# Engineering a nanobody against a glutaredoxin domain-containing protein

The target is a glutaredoxin domain-containing protein, or possibly one domain of it: MKVKVYSTEWCPWCTKVKEWLKENKVKFEEKNVGEDQKAAIEMIEKTGQRGVPVTIYTDKKGKENVIIGYNVAELEKIKG

The starting nanobody, numbered sequentially rather than by an antibody scheme, is: DVQLVESGGGLVQAGGSLRLSCAASGFTFSNYAMYWGRQAPGKGREWVSGIDPDGDATAYASSVKGRFTISRDNAKNTLYLQMNNLKPEDTALYYCVKDKLDNLGWSQFGPEYQYWGQGTQVTVSS

Predicted complex (target, then binder):
């Protein structure tokens, strides 16, 4: 399972997503789109989103799944 | 025009409490997430807390979690921050904040993409 979170430093809901992932013992990589232009381009190209948080996880079959915003129902799908 | 008017700041002893209010107008308050930010002397602006439109989800900066409680009253178009167990490091100008989307495409969302009120001063003495 690979999980990637796109965030910025001013982002309360990004903090909530990261807290949820930590509380549920989900390892993730954080990409700060405010400091990394390549990460911002990557997020927009993959998802069409120009806001954060955006969470991308690769499931066991290798499919990338996109979660937009702080959405617990969608985040729960990371666990299976 | 968006207007955000903060009140309730003041001078308080360490360990004390204050309740901040923000009167909002010029937009449909109940449709938007709202935030509190602050700026301490000689420092940049930082976020403090956020609350979703319905009041169901809240977020707190680690420095205030467990001490501050954000709330809202959508019937009164008012945002609140209950601040308990105040510390000298909480001394700052506190702002009511509404997000705005800037038409910058893939650019970052930071404080420059938000409406900020004039602020209400909180001073915590030791």
């Amino acid at each position: 399972m690979k999980v990637k979170v796109y965030s910025t430093e001013w982002c309360p809901w990004c903090t909530k997503v990261k807290e949820w992932l930590k509380e549920n013992k989900v390892k993730f990589e954080e990409k700060n789109v405010g400091e990394d232009q390549k990460a911002a381009i990557e997020m927009i190209e993959k998802t069409g989103q120009r806001g954060v948080p955006v969470t991308i996880y690769t499931d066991k079959k290798g499919k990338e799944n996109v979660i937009i915003g702080y959405n617990v129902a969608e985040l729960e799908k990371i666990k299976g | 025009d968006v207007q955000l008017v903060e009140s309730g700041g003041g001078l308080v002893q360490a360990g004390g409490s204050l309740r901040l209010s923000c009167a909002a107008s010029g937009f449909t308050f109940s449709n938007y997430a709202m935030y509190w930010g602050r700026q301490a002397p000689g420092k940049g602006r930082e976020w403090v807390s956020g609350i979703d439109p319905d009041g169901d989800a809240t977020a707190y900066a680690s420095s205030v979690k467990g001490r501050f409680t954000i709330s809202r009253d959508n019937a009164k178009n008012t945002l609140y921050l209950q601040m308990n167990n105040l510390k000298p490091e909480d001394t700052a100008l506190y702002y009511c904040v509404k997000d705005k989307l800037d038409n910058l495409g893939w650019s970052q969302f930071g404080p420059e993409y938000q409406y900020w009120g004039q602020g209400t001063q909180v001073t915590v003495s030791s």

Every structure and binding outcome described here is a computational prediction, not a measurement.

## CDR1, CDR2 and position 105 around target Trp13

Round 1 changes binder Asp52 to Glu and Gly105 to Ala. Engineered into the starting design, these mutations preserve predicted binding. In CDR2, Glu52 rests against target Trp13 just as the shorter Asp does. In CDR3, Ala105 trades a glancing contact with target Arg50 for equally light ones with Trp13, Pro53, Gly69 and Tyr70. Neither side chain appears to bury much new surface, and the starting design remains the running best.

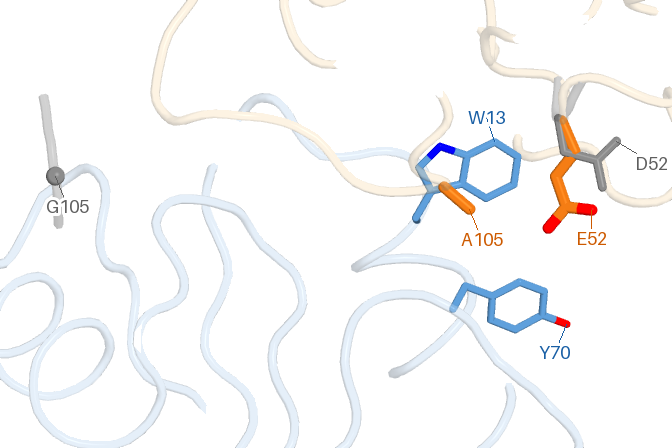
Gly105 to Ala and Asp52 to Glu, with the old binder laid onto the new pose, old side chains in gray, new ones in orange, and target Trp13 and Tyr70 in blue. The close-ups each come from a single predicted structure, whose polar contacts are dashed; some don't hold up in repeat predictions, and the text doesn't count them.

In round 2, the variant with Asp52 to Ser and Gly105 to Ser comes out level in predicted affinity. Both serines only graze target Trp13, while binder Trp106 picks up target Gly69. Giving up the charge and packing of Asp52 seems to cost little, but the pair is not kept.

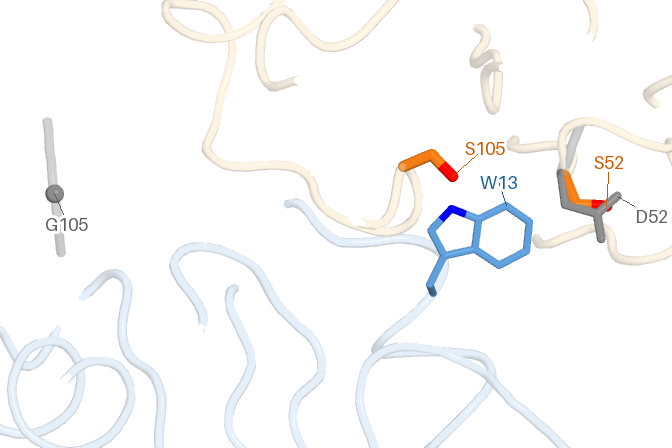
Gly105 to Ser and Asp52 to Ser beside target Trp13, with the old binder laid onto the new pose.

If we introduce Tyr35 to Ser in round 3, we see looser predicted binding. In the running best, this CDR1 tyrosine lies against Pro12 and Trp13 in a target helix and forms a hydrogen bond to Trp13. Serine keeps a hydroxyl but lacks the ring that supplies both reach and packing surface. That is the likely cause, although the variant cannot be placed reliably on the target. Tyr35 stays.

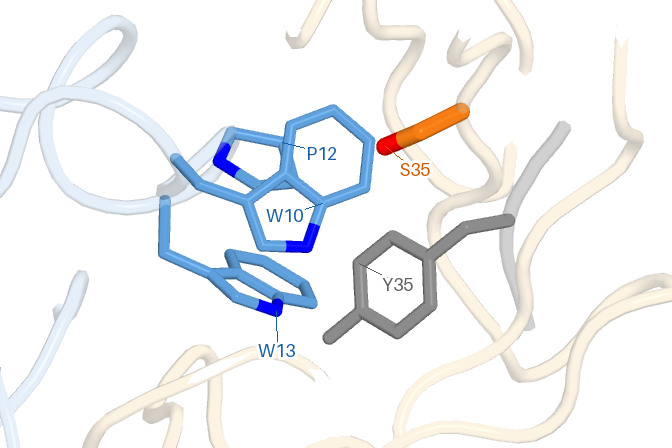
Tyr35 to Ser, with target Trp10, Pro12 and Trp13.

Round 4 engineers Gly50 to Tyr into the running best, and the mutation is predicted to loosen binding. Gly50, in CDR2, only brushes target Trp13, so it might look like a place to add a ring. A glycine can also mark a spot with no room for a side chain, however. With no dependable model of the new complex, crowding remains an inference, and the glycine is retained.

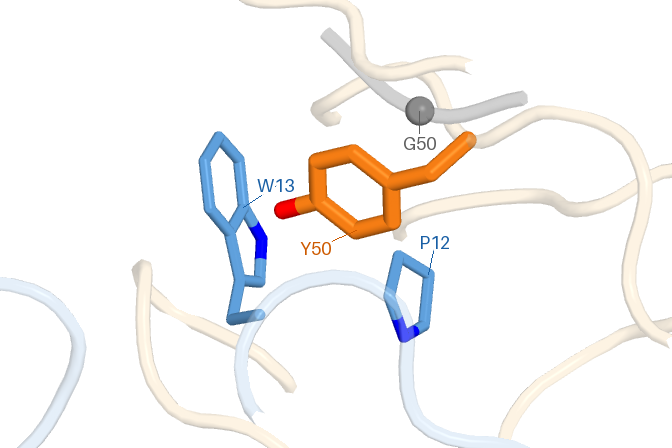
Gly50 to Tyr, with target Pro12 and Trp13.

The round 5 variant, Tyr35 to Ser with Gly50 to Ile, shows a predicted loss of affinity and is set aside. Both positions lie near target Trp13, so bulk added at one could in principle replace bulk removed from the other. No convincing pose emerges, and isoleucine apparently cannot stand in for the missing tyrosine.

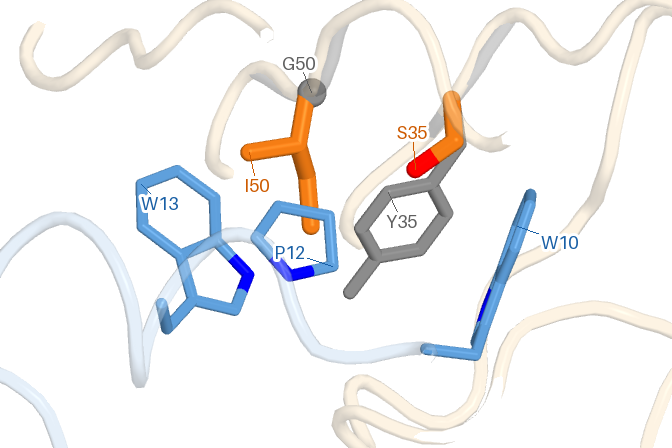
Tyr35 to Ser and Gly50 to Ile, laid onto the earlier design's pose, with target Trp10, Pro12 and Trp13.

If we introduce Tyr35 to Glu and Gly105 to Tyr in round 6, modelled binding is again looser. Glutamate would put a charge where an aromatic ring covers target Pro12 and Trp13, and Tyr105 replaces a flexible glycine near target Arg50. The binding geometry is uncertain and the two effects cannot be separated. The starting design is still the running best.

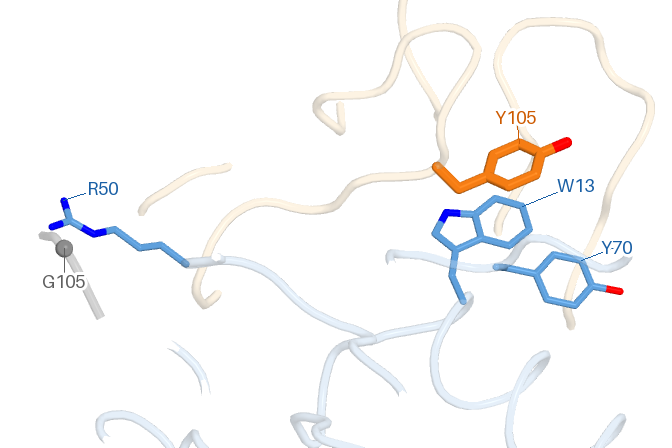
Gly105 to Tyr, laid onto the earlier design's pose, with target Trp13, Arg50 and Tyr70.

## The target's Trp10 and Val52 loops and their surroundings

Round 7 changes Gln108 to Tyr and Gln114 to Leu, both in CDR3. Engineered into the running best, they tighten predicted binding. Gln108 has no stable partner, whereas Tyr108 packs against target Trp10 and forms a backbone-to-backbone hydrogen bond with target Val52. Leu114 keeps its predecessor's contact with Trp10 but offers the indole a nonpolar surface. Binder Ala59 loses contact with target Trp13. Better burial of Trp10 and the new backbone bond plausibly explain the gain, though neither mutation is tested alone. This variant becomes the running best.

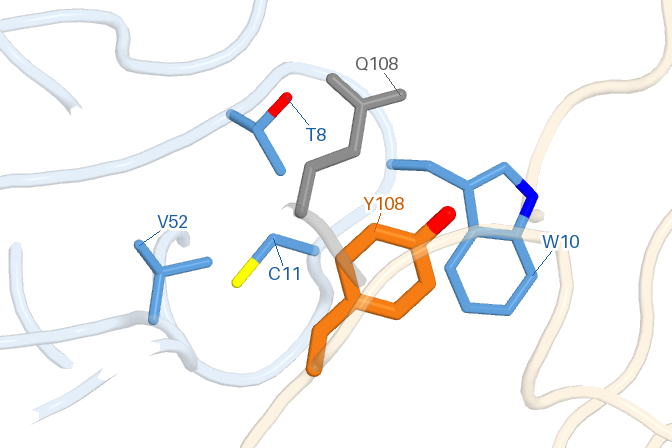
Gln108 to Tyr, with target Thr8, Trp10, Cys11 and Val52 and the old binder laid onto the new pose.

In round 8, the Asp52 to Gly variant matches the running best in predicted affinity. Removing the side chain reduces packing against target Trp13 to a light touch. Together with the Glu and Ser variants, this suggests that position 52 contributes little despite lying at the interface. The mutation is not carried forward.

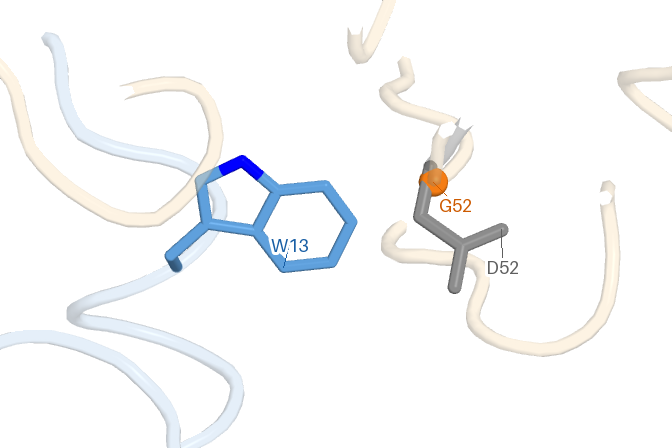
Asp52 to Gly beside target Trp13.

If we introduce Ser107 to Gly in round 9, predicted binding holds steady. Ser107 only skims target Val52 and Ile68, while Gly107 makes a main-chain hydrogen bond with the Val52 backbone. Binder Ala59 regains target Trp13, and binder Trp106 reaches target Gln49. The cost of ordering a more flexible loop may cancel these additions, and the running best is unchanged.

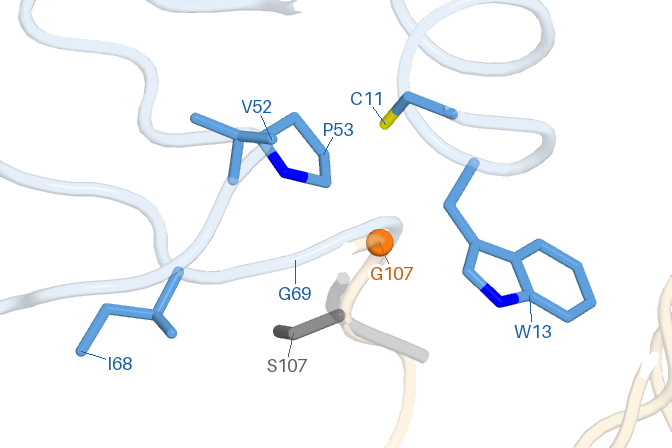
Ser107 to Gly, with target Cys11, Trp13, Val52, Pro53, Ile68 and Gly69.

Round 10 engineers Tyr35 to Ser and Phe109 to Tyr into the running best, and predicted binding loosens sharply. Phe109 lies against target Arg50 and Gly51, but the variant gives no trustworthy pose to show where an added hydroxyl would go. Since Ser35 is already unfavorable alone, we cannot conclude that Tyr109 is harmful. Both are discarded.

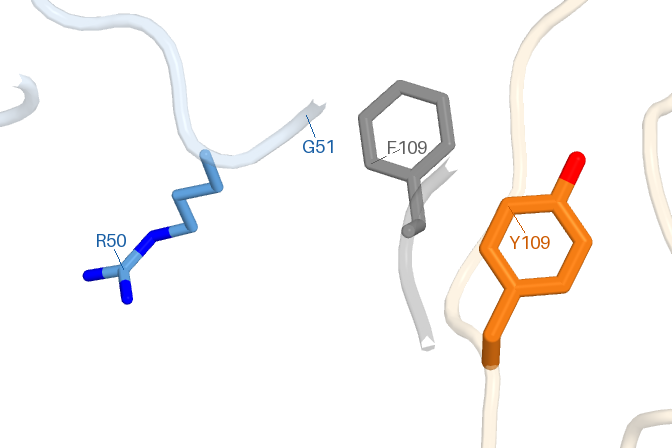
Phe109 to Tyr, laid onto the earlier design's pose, with target Arg50 and Gly51.

In round 11, the Ser107 to Val variant gives a predicted gain in affinity. Like glycine, valine forms the backbone hydrogen bond with target Val52, and binder Ala59 again meets target Trp13. Unlike glycine, it also packs against target Trp10. The comparison suggests that the hydrogen bond is not enough by itself, and that valine helps by adding nonpolar surface and restraining the loop with its branched side chain. Val107 joins the running best.

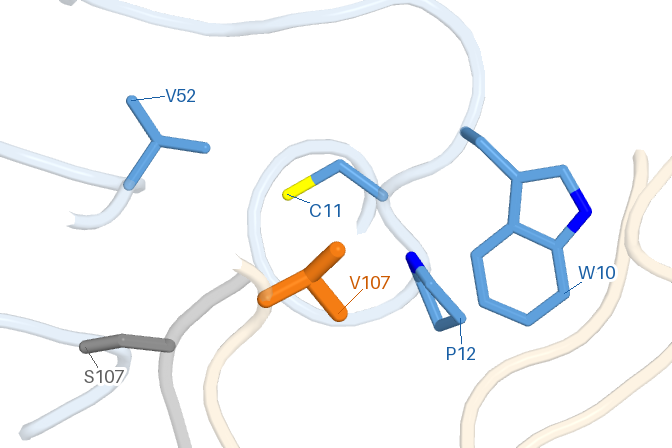
Ser107 to Val, with target Trp10, Cys11, Pro12 and Val52 and the old binder laid onto the new pose.

## CDR3 between target Trp10 and Tyr70

If we introduce Gly105 to Asp and Trp106 to Leu in round 12, we see tighter predicted binding. Going into this round, the Gly105 backbone hydrogen-bonds to target Trp13, and Trp106 spreads over target Gly51, Val52, Ile68 and Gly69. Afterward that bond is gone, Asp105 rests on Ile68 in a target strand, and Leu106 sits against the rings of target Trp13 and Tyr70.

The neighbors adjust as well: binder Val107 and Tyr108 both gain packing against target Val52, and Tyr108 reaches target Thr8. A smaller residue at 106 may let the whole loop settle more closely, but the credit belongs to the pair. Both mutations enter the running best.

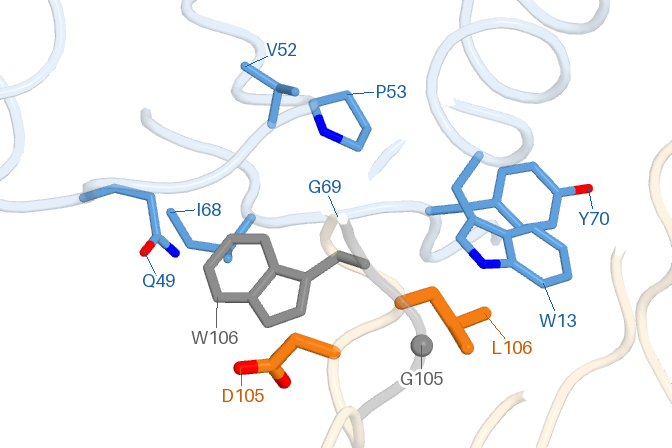
Trp106 to Leu and Gly105 to Asp, with target Trp13, Gln49, Val52, Pro53, Ile68, Gly69 and Tyr70.

Round 13 changes binder Ile51 to Trp and Tyr108 to Ile. Engineered into the running best, they greatly loosen modelled binding. CDR2 position 51 has only marginal contact with target Trp13 before and after. Tyr108, however, spans target Thr8, Trp10, Cys11 and Val52, whereas Ile108 moves to target Arg50 and Gly51 and lacks the backbone bond to Val52. Binder Leu106 also leaves its aromatic partners. The contacts point to the loss of the tyrosine, though a bulky Trp51 could also disturb the nanobody itself. Neither is kept.

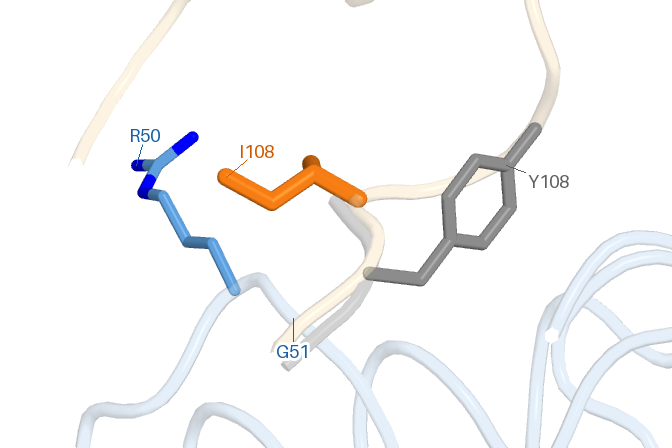
Tyr108 to Ile, with target Arg50 and Gly51 and the old binder laid onto the new pose.

In round 14, the Leu114 to Tyr variant shows a large predicted loss of affinity. Leucine packs against target Trp10, but tyrosine finds no lasting contact, and binder Val107 loses target Gly51. This site accommodates both Gln and Leu, so the longer, rigid ring probably fits poorly beside the indole. Leu114 stays.

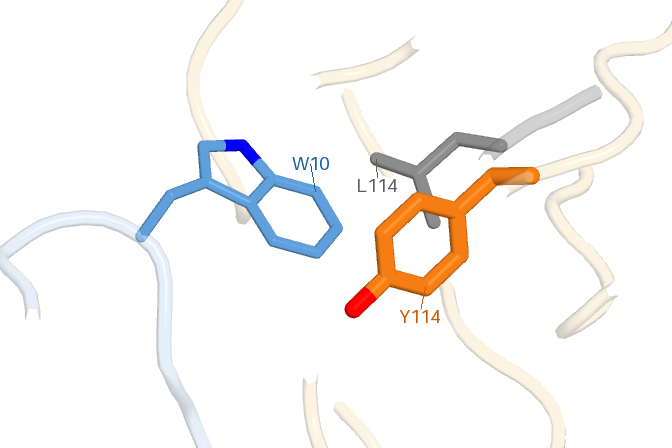
Leu114 to Tyr beside target Trp10.

If we introduce Leu106 to Val and Val107 to Trp in round 15, predicted binding is far looser. Val106 gives up target Trp13 and Tyr70 for a faint contact with Arg50. Trp107 leaves target Gly51, Val52 and Ile68 for Ala40 and Ile44, and binder Tyr108 loses its hold on target Thr8 and Val52, including the backbone bond. Both replacements are hydrophobic, so their size and shape appear to be what displaces the loop. The variant is dropped.

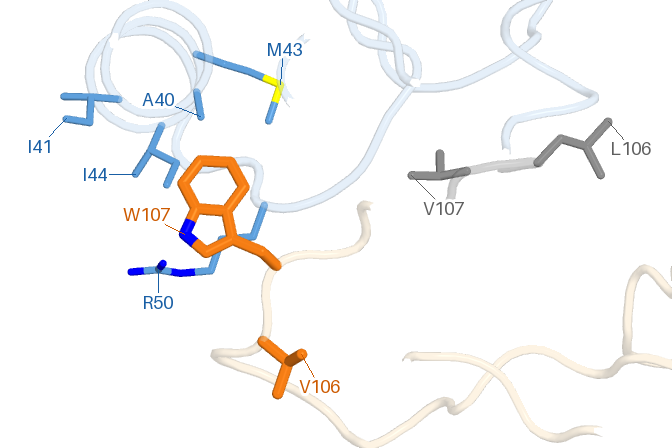
Val107 to Trp and Leu106 to Val, with target Ala40, Ile41, Met43, Ile44 and Arg50 and the old binder laid onto the new pose.

## CDR1 and CDR3 around target Pro12 and Trp13

Round 16 engineers Tyr35 to Trp and Phe109 to Leu into the running best, and the pair is predicted to loosen binding greatly. Tyr35 by now touches target Trp10 as well as Pro12 and Trp13. Tryptophan is aromatic but larger, with different hydrogen-bond geometry, and leucine would offer target Arg50 and Gly51 less flat surface than phenylalanine. Without a reliable pose, either explanation remains possible. The running best stands.

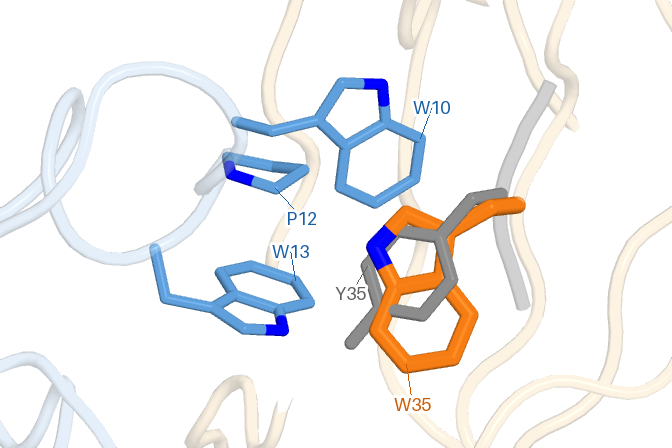
Tyr35 to Trp, with target Trp10, Pro12 and Trp13.

The round 17 variant, binder Ala33 to Leu with Tyr35 to Ser, gives a steep fall in predicted affinity and is rejected. Ala33, in CDR1, just reaches target Trp13, and enlarging it evidently does not make up for removing the tyrosine ring. The complex is too uncertain to assign any new contacts.

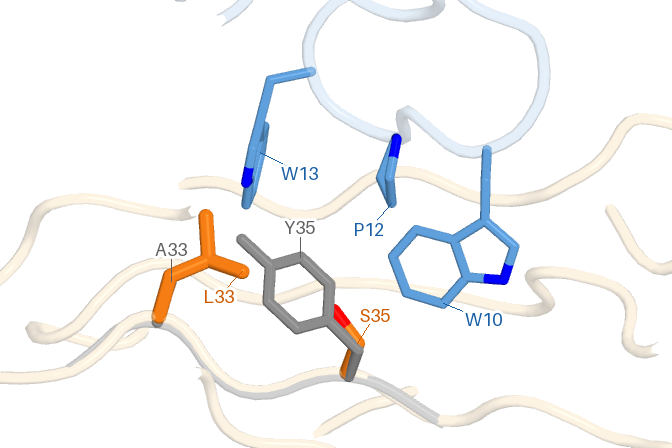
Tyr35 to Ser and Ala33 to Leu, laid onto the earlier design's pose, with target Trp10, Pro12 and Trp13.

If we introduce Tyr35 to Met and Asp105 to Met in round 18, we see much looser computed binding. Met35 still touches target Trp10 and Pro12 but neither packs against Trp13 nor hydrogen-bonds to it, and binder Ala57 loses Trp13 too. Met105 takes over target Trp13 and Tyr70, while binder Leu106 shifts to target Val52, Ile68 and Gly69. The loss may come from the missing tyrosine, the rearranged CDR3 or both. Neither methionine is retained.

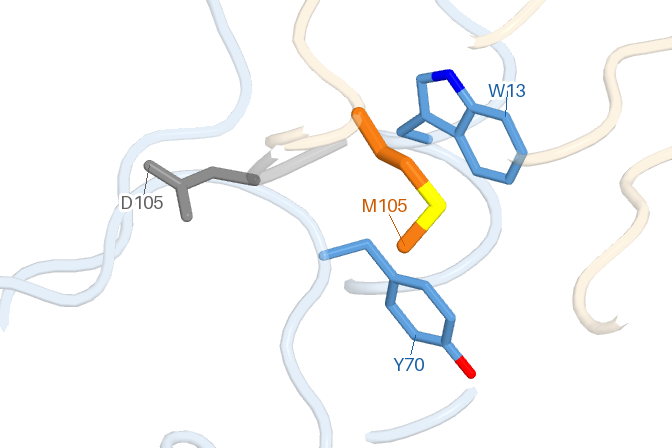
Asp105 to Met, with target Trp13 and Tyr70 and the old binder laid onto the new pose.

Engineered into the running best in round 19, Val107 to Glu loosens predicted binding severely. Valine nestles against target Gly51, Val52 and Ile68, whereas glutamate only brushes Arg50 and Gly51. Binder Leu106 loses target Trp13 and Tyr70, and binder Ala59 also loses Trp13. Burying a carboxylate on this nonpolar patch is probably too costly, and no salt bridge to Arg50 appears in compensation. Val107 stays.

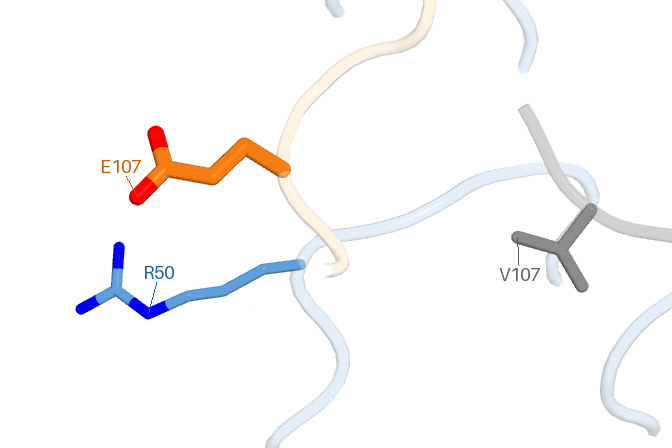
Val107 to Glu, with target Arg50 and the old binder laid onto the new pose.

## The interface as a whole

The best design overall is the one from round 12: DVQLVESGGGLVQAGGSLRLSCAASGFTFSNYAMYWGRQAPGKGREWVSGIDPDGDATAYASSVKGRFTISRDNAKNTLYLQMNNLKPEDTALYYCVKDKLDNLDLVYFGPEYLYWGQGTQVTVSS

It carries Gly105 to Asp, Trp106 to Leu, Ser107 to Val, Gln108 to Tyr and Gln114 to Leu, all in CDR3. It is predicted to bind far better than the starting nanobody, with moderate confidence in the modelled interface.

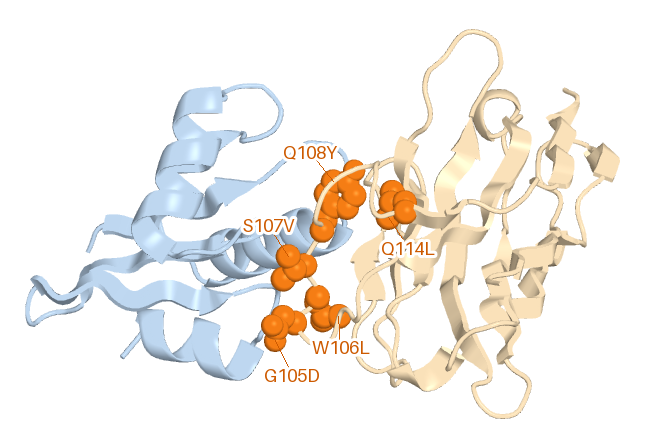
The whole final complex, with the target in pale blue, the binder in pale orange and the side chains that differ from the start as orange spheres.

The predictions favor a binder that surrounds target Trp10, Pro12 and Trp13 with aromatic and nonpolar groups. Binder Tyr35 supplies both a ring and a hydrogen bond, and every variant that replaces it fares worse, although only serine is tested alone. Framework Trp47 and Trp116 join Leu114 against target Trp10, while the small Ala57 and Ala59 of CDR2 sit against target Trp13. A backbone hydrogen bond from binder Thr58 to target Lys16 and a salt bridge from binder Lys65 to target Glu19 add polar contacts whose contribution is untested.

In CDR3, the predictions favor Leu106 against target Trp13 and Tyr70, paired with Asp105 on target Ile68. They favor a compact nonpolar residue at 107, a tyrosine at 108 that reaches target Trp10 while pairing with the Val52 backbone, and a design that keeps Phe109 against target Arg50 and Gly51. Binder position 52 tolerates varied side chains. The predictions argue against tyrosine at 50 or 114, a negative charge at 107, and combinations that pull residues 106 to 108 away from their partners.